Interviewer: The target is a peptidoglycan binding-like domain-containing protein from Nostocales: MSANVQTSQSLPTLQSGNTGEAVRYLQRILNCLSYGPVATDANFGPQTETAVKNFQSNYPPLAVDGVVGSQTWWQIVRVFADSSFCNNSAK

The starting nanobody, numbered sequentially along its chain, is: QVQLVESGGGLVQPRGSLRLSCAASGFTSSIQNVSWYRQAPGKEREMVSTININNDNTNYSDSVKGRFTISRDNAKNTVYLHMNSLKPEDTAVYYCNARDGNKRPWGQGTQVTVSS

Structure prediction before any mutation:
């Protein structure tokens, strides 16, 4: 089962200044994938932007722009789905 | 494949300093991130700091920001946690962890005790 192809197409683009529960979800995933620690405060600030850029730099050919668009979301979801650490330790 | 060994823990007085080391051995060329975690008795493990090996960008938890610094020495395959202005609440076992592709190898941990 491929990880959430449809959800990555429907997910909002997130970037600096955005707020809301999609940002909190992103922050939790970034922490679990070792791109934290970032506060899970639902506010896309400088810490979250740094974590996104570090993720993007680890997965060429993603643009390292700190913006979580469809391509970055697809990679995040795929890496998260494949992570036994995140899925086993999520409790 | 990758093995991590922490060292440098010990007993220290409040406002003291320690430097922890996380030495990596084995097939280390695919390591992407190295993180320090800590776990105090009766508490959940928490991430303290992370360094991205490709670009040296760092993140810190709010509880240690300004007091701890993560750094690395590529020649020695070693990541450091420089801990300053230590407080009793920093008492914990400190572990390093690496992101090695989808693998997350752990070290065995090193005890840091800050006396009250």
């Amino acid at each position: 089962m491929s990880a959430n192809v449809q959800t990555s197409q429907s997910l909002p683009t997130l970037q600096s200044g955005n707020t809301g529960e999609a940002v909190r979800y992103l922050q939790r995933i970034l922490n679990c994938l070792s791109y934290g620690p970032v506060a899970t405060d639902a506010n896309f600030g400088p810490q979250t932007e740094t974590a996104v850029k570090n993720f993007q730099s680890n997965y060429p050919p993603l643009a390292v722009d700190g913006v979580v668009g469809s391509q970055t979301w697809w990679q995040i979801v795929r890496v998260f789905a494949d992570s036994s650490f995140c899925n086993n330790s999520a409790k | 494949q990758v093995q991590l060994v922490e060292s440098g823990g010990g007993l220290v007085q409040p406002r003291g300093s320690l430097r922890l080391s996380c030495a990596a051995s084995g097939f280390t060329s695919s390591i992407q991130n190295v993180s320090w975690y800590r776990q105090a008795p009766g508490k959940e493990r928490e991430m303290v700091s992370t360094i991205n090996i490709n670009n040296d960008n760092t993140n810190y938890s709010d509880s240690v920001k300004g007091r701890f610094t993560i750094s690395r020495d590529n020649a020695k395959n070693t990541v450091y946690l420089h801990m300053n202005s230590l407080k009793p609440e920093d008492t914990a076992v400190y572990y390093c962890n690496a992101r090695d592709g989808n693998k997350r190898p752990w070290g065995q941990g090193t005890q840091v005790t800050v006396s009250s």

Designer: All structures and outcomes here are computed predictions, not measurements.

Interviewer: The first round puts leucine in place of the binder's Arg99, in CDR3. What happens?

Designer: The arginine packs against the target's Tyr35. With leucine, predicted binding is stronger, and this design becomes the incumbent. Leu99 keeps that contact and adds the target's Ser34 and Phe85, while the backbone of the binder's Asn102 gains a hydrogen bond to target Ser84. A compact hydrophobic side chain probably suits these aromatic neighbours better than a long, charged one.

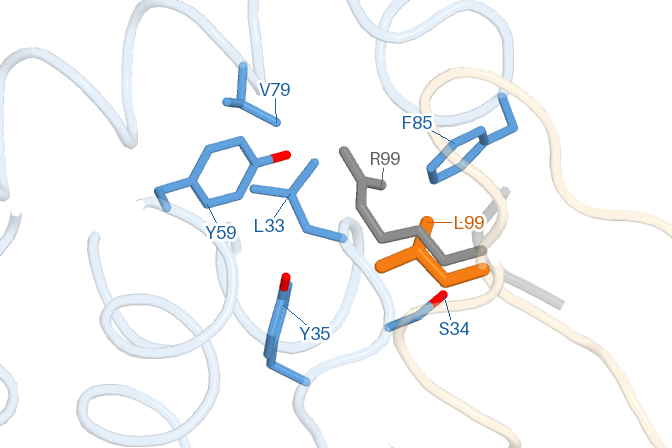
Leucine in place of Arg99 near the target's Ser34, Tyr35 and Phe85, with the old side chain gray, the new one orange and target residues blue. In every panel, a dashed line is a polar contact in that particular model; the text follows the consensus of the predictions, so the two can differ.

Interviewer: What about valine in place of the binder's Gly101?

Designer: This CDR3 glycine only grazes the target's Phe85. Computed binding goes down sharply. Valine merely brushes target residues Asp82, Ser83 and Ser84, and the neighbouring Asn102 loses its backbone hydrogen bond to Ser84. The loop may need a shape that glycine allows and a branched residue resists.

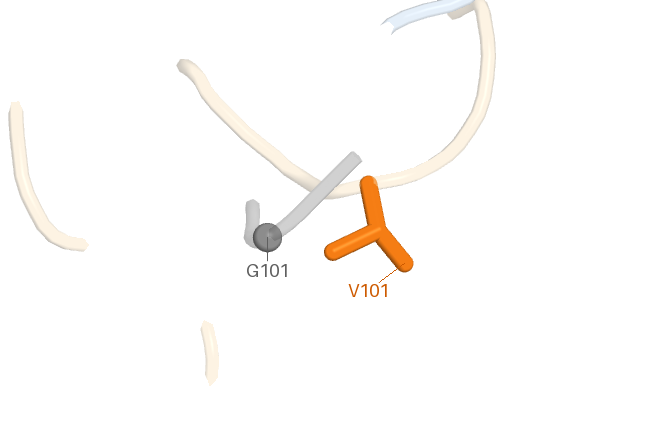
Valine in place of Gly101, with the old binder laid onto the new pose and no target residue near enough to draw.

Interviewer: And alanine in place of Ser35, in the binder's CDR1?

Designer: The serine has only a glancing contact with the target's Ser34. The variant ranks far lower. Alanine touches Ser34 just as lightly, but the binder's Asn55 and Asn59 lose hydrogen bonds to the target's Asn54 and Gln47, respectively. The local contact doesn't explain so large a drop.

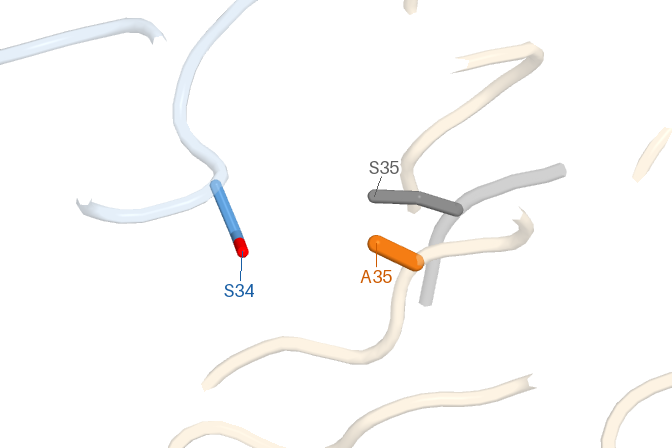
Alanine in place of the binder's Ser35, beside the target's Ser34.

Interviewer: Suppose aspartate goes in place of that same Ser35.

Designer: Again the edit replaces a serine that scarcely meets the target's Ser34. It is predicted to be very damaging, and no reliable pose emerges. Since both removing the hydroxyl and introducing a charge fare badly, serine's small, neutral polar group may help support the binding face.

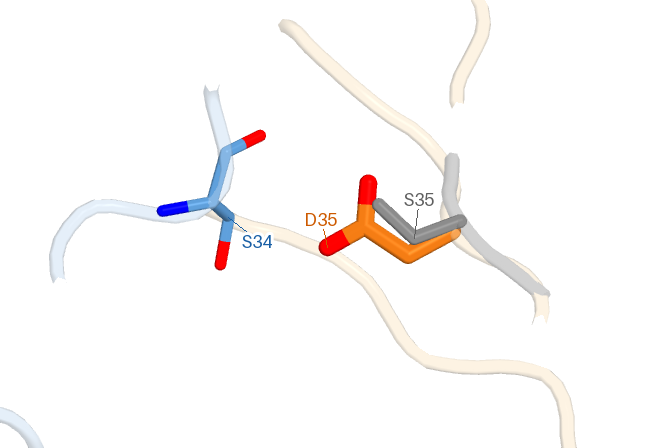
Aspartate in place of the binder's Ser35, laid onto the earlier design's pose near the target's Ser34.

Interviewer: How does the binder fare with tryptophan in place of Asn55 and phenylalanine in place of Asn102?

Designer: Asn55, in CDR2, hydrogen-bonds to the target's Asn54 and Ser57, while Asn102 bonds through its backbone to target Ser84. Predicted binding is much weaker, and the placement of the binder becomes uncertain. Large rings may fit these polar spots poorly, but neither edit can be blamed individually.

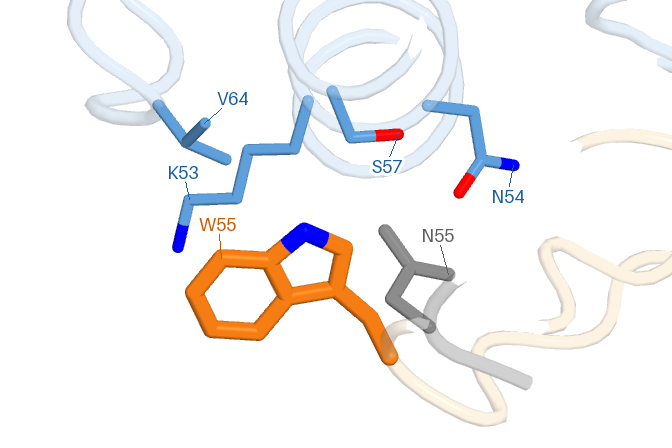
Tryptophan in place of the binder's Asn55, with the target's Lys53, Asn54, Ser57 and Val64.

Interviewer: What does asparagine in place of the binder's Arg104 do?

Designer: This CDR3 arginine hydrogen-bonds to the target's Cys32 backbone and Ser34, and lies against its Phe85. Computed binding falls steeply. Asparagine retains the Ser34 and Phe85 contacts but loses Cys32, and the binder's Leu99 stops packing against Ser34. The shorter side chain probably cannot reach the Cys32 backbone.

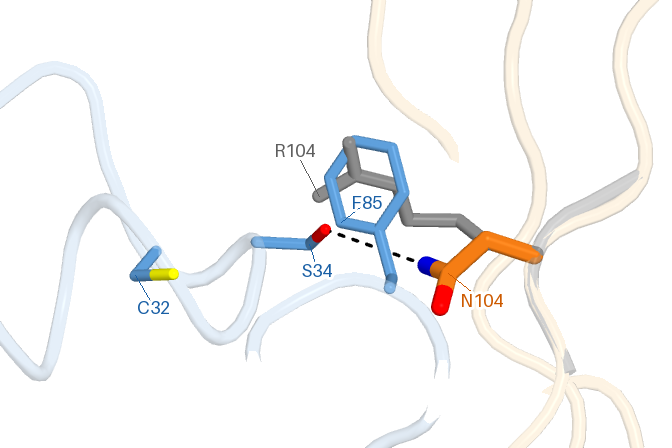
Asparagine in place of the binder's Arg104, with the target's Cys32, Ser34 and Phe85.

Interviewer: Next comes alanine in place of the binder's Asn59, in CDR2.

Designer: Asn59 hydrogen-bonds to the target's backbone at Tyr35 and Gln47 and rests against its Thr50. The design ranks much lower and has no dependable pose. A methyl group cannot make those hydrogen bonds, so the amide likely anchors this edge of the interface.

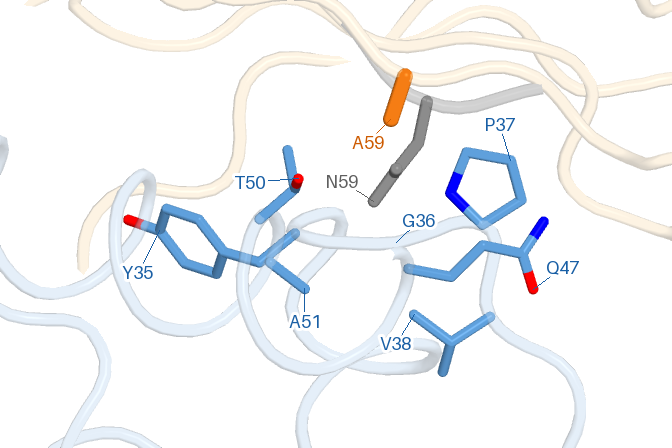
Alanine in place of the binder's Asn59, with target residues including Tyr35, Gln47 and Thr50.

Interviewer: What about glutamine in place of Asn52 with threonine in place of Asn57, both in the binder's CDR2?

Designer: Asn52 packs against the target's Asn54 and hydrogen-bonds to its backbone and to target Asn58. Asn57 also bonds to target Asn54. The pair is predicted to be highly damaging, leaving the pose unresolved. Glutamine's extra length could misplace the amide, though this round alone cannot separate the edits.

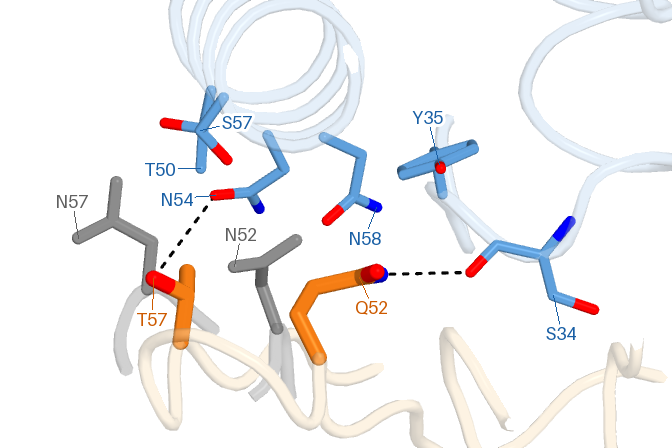
Glutamine in place of the binder's Asn52 and threonine in place of its Asn57, near the target's Thr50, Asn54, Ser57 and Asn58.

Interviewer: And phenylalanine in place of Asn52, again with threonine in place of Asn57?

Designer: The same binder asparagines are replaced, both bonded to the target's Asn54, with Asn52 also reaching its Asn58. Computed binding goes up, and both edits enter the incumbent. Phe52 packs against the target's Tyr35, Thr50 and Asn54, and Thr57 keeps a hydrogen bond to Asn54. The ring may make up for lost hydrogen bonds through packing, which flexible glutamine perhaps cannot. Threonine is common to both pairs, so glutamine now looks like the previous round's problem.

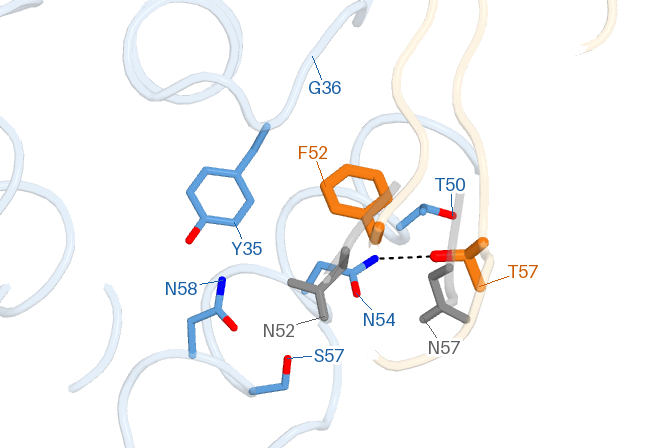
Phenylalanine in place of the binder's Asn52 and threonine in place of its Asn57, near the target's Tyr35, Thr50 and Asn54.

Interviewer: What if asparagine returns in place of the binder's Phe52?

Designer: That removes the ring lying against the target's Tyr35, Thr50 and Asn54. The design ranks higher and takes over as incumbent. Asn52 hydrogen-bonds to the target's Asn54, Ser57 and Asn58, so a short amide seems to match this polar helix best. The binder's Thr57 now packs against Asn54 instead of bonding to it. Only that threonine separates this design from the first round's, so it is predicted to be advantageous in its own right.

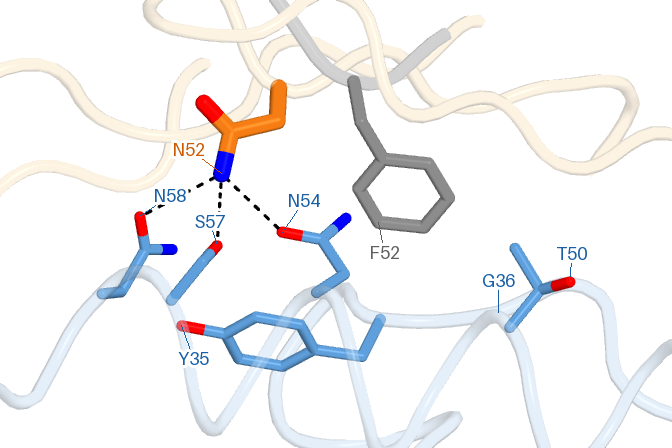
Asparagine in place of the binder's Phe52, with target residues including Asn54, Ser57 and Asn58.

Interviewer: On this incumbent, how does alanine in place of the binder's Ser35 fare?

Designer: The serine still just skims the target's Ser34. Predicted binding is far weaker. Alanine's contact is equally faint, but the binder's Asn59 loses the target's Gln47 and Thr50, and Leu99 loses target Phe85. The repeated drop suggests an indirect role for the hydroxyl.

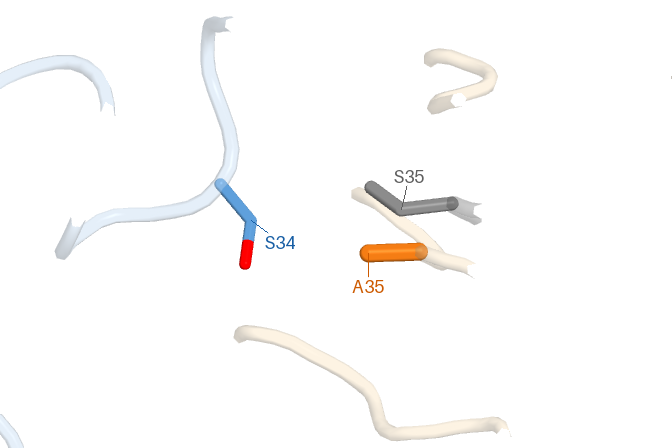
Alanine in place of Ser35 in the binder carrying Thr57, next to the target's Ser34.

Interviewer: Then methionine in place of the binder's Leu99?

Designer: Leucine sits against the target's Ser34, Tyr35 and Phe85. Computed binding goes down a long way. Methionine gives up that packing and only brushes the target's Leu33 and Val79. Being hydrophobic is apparently not enough, and leucine's branched shape probably matters.

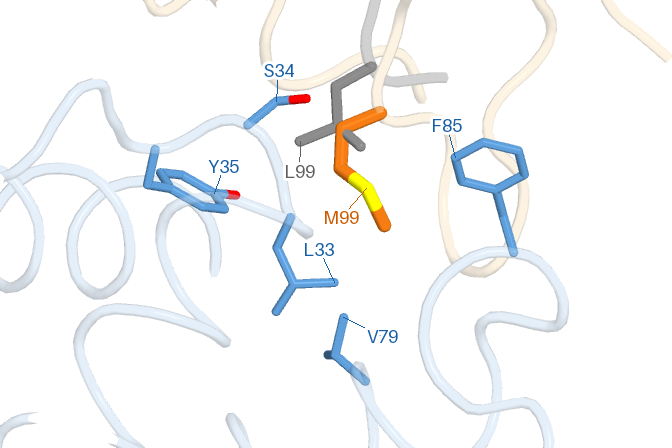
Methionine in place of the binder's Leu99, with the target's Leu33, Ser34, Tyr35, Val79 and Phe85.

Interviewer: What happens to the binder with serine in place of Thr57 and arginine in place of Leu99?

Designer: Thr57 rests on the target's Asn54, and Leu99 on its Ser34, Tyr35 and Phe85. The combination ranks far lower. The new serine hydrogen-bonds to target Asn54. Arginine bonds to the target's Leu33 backbone and Ser34 and packs against Leu33 and Tyr35, but misses Phe85. The new bonds may not repay the lost packing, though each edit's share is unknown.

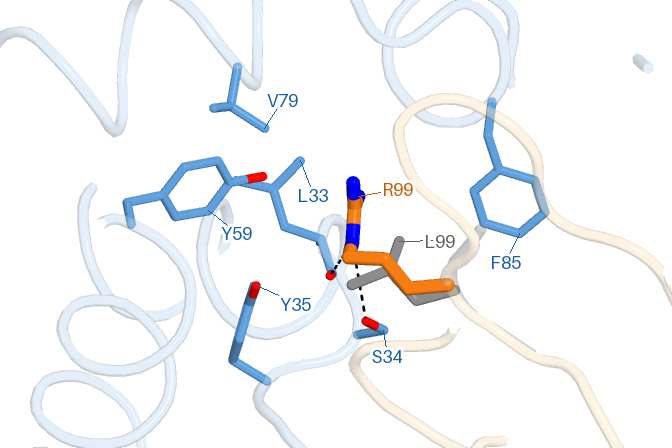
Arginine in place of the binder's Leu99, with target residues including Leu33, Ser34, Tyr35 and Phe85.

Interviewer: And serine in place of Thr57 alongside threonine in place of Asn102?

Designer: The binder's Thr57 packs against target Asn54, and its Asn102 makes backbone hydrogen bonds with target Ser84. Predicted binding is considerably weaker. Thr102 preserves those bonds and adds packing against the target's Asp82, while the new serine hardly reaches the target's Thr50 and Asn54. Losing the methyl group at binder position 57 is a plausible cause, but it is not isolated.

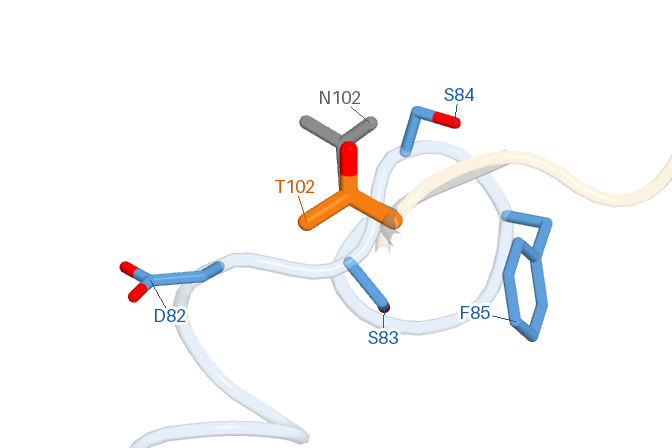
Threonine in place of the binder's Asn102, with the target's Asp82, Ser83, Ser84 and Phe85.

Interviewer: How about arginine in place of Leu99 with tyrosine in place of Asn102?

Designer: These binder residues provide the packing on the target's Ser34, Tyr35 and Phe85 and the backbone bonds to its Ser84. Computed binding drops heavily, with no trustworthy pose. Arginine has already ranked below leucine here, so tyrosine's own effect is unclear.

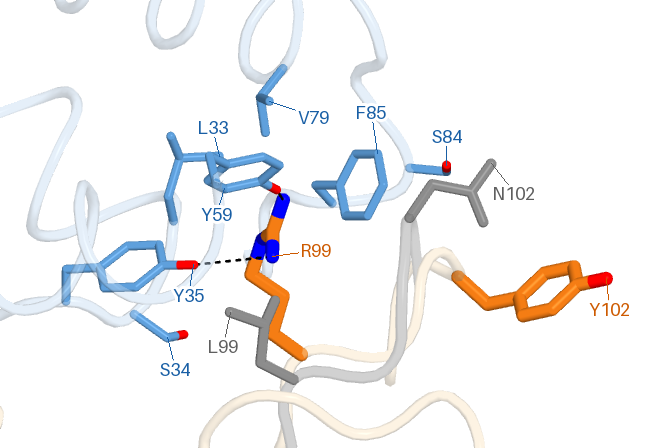
Arginine in place of the binder's Leu99 and tyrosine in place of its Asn102, near the target's Tyr35, Ser84 and Phe85.

Interviewer: What of arginine in place of the binder's Asn33 and threonine in place of its Arg104?

Designer: Asn33, in CDR1, hydrogen-bonds to the target's Ser34 backbone and Asn58 and packs against its Tyr35. Arg104 engages the target's Cys32, Ser34 and Phe85. Together the edits are predicted to be severely damaging, and the binder finds no convincing placement. Arginine may crowd the first site, threonine may fall short at the second, or both.

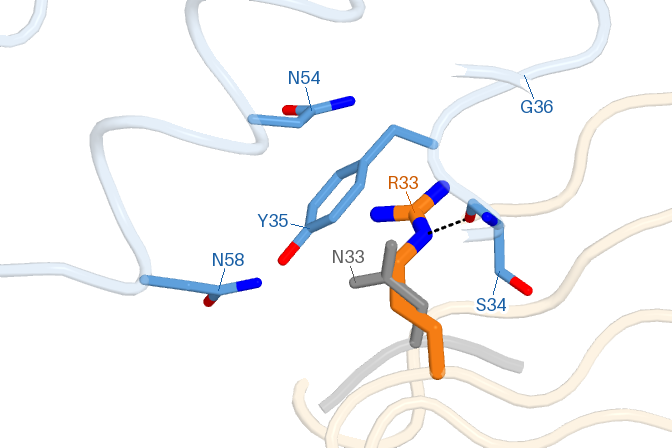
Arginine in place of the binder's Asn33, with target residues including Ser34, Tyr35 and Asn58.

Interviewer: Which design comes out best overall?

Designer: The one from round ten, with leucine in place of Arg99 and threonine in place of Asn57. It ranks far higher than the start, and its predicted interface is confident: QVQLVESGGGLVQPRGSLRLSCAASGFTSSIQNVSWYRQAPGKEREMVSTININNDTTNYSDSVKGRFTISRDNAKNTVYLHMNSLKPEDTAVYYCNALDGNKRPWGQGTQVTVSS

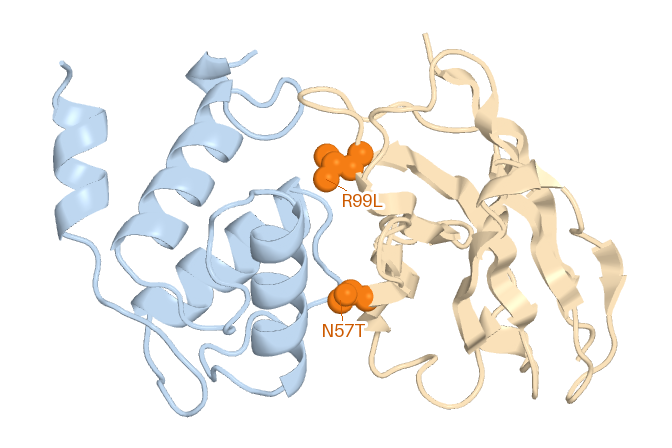
The whole final complex, with the target pale blue, the binder pale orange and side chains that differ from the start as orange spheres.

Interviewer: So what does this target want from a binder?

Designer: Around the target's Ser34, Tyr35 and Phe85, the predictions favor branched, hydrophobic leucine at binder position 99, with a long arginine at 104 reaching the target's Cys32 backbone.

Along the target helix bearing Asn54, Ser57 and Asn58, they favor short polar side chains, especially asparagine at binder position 52 and threonine at 57. The binder's Asn59 appears to anchor the edge at target Gln47. Its Asn33, Asn55 and Asn102 also make hydrogen bonds, but are only changed in pairs, so their individual importance is less certain.

The predictions argue against methionine or arginine at binder position 99, glutamine at 52, alanine at 59 and a shortened side chain at 104. They also favor keeping the binder's Ser35 and Gly101, which have little contact with the target yet seem to support the residues that carry the interface.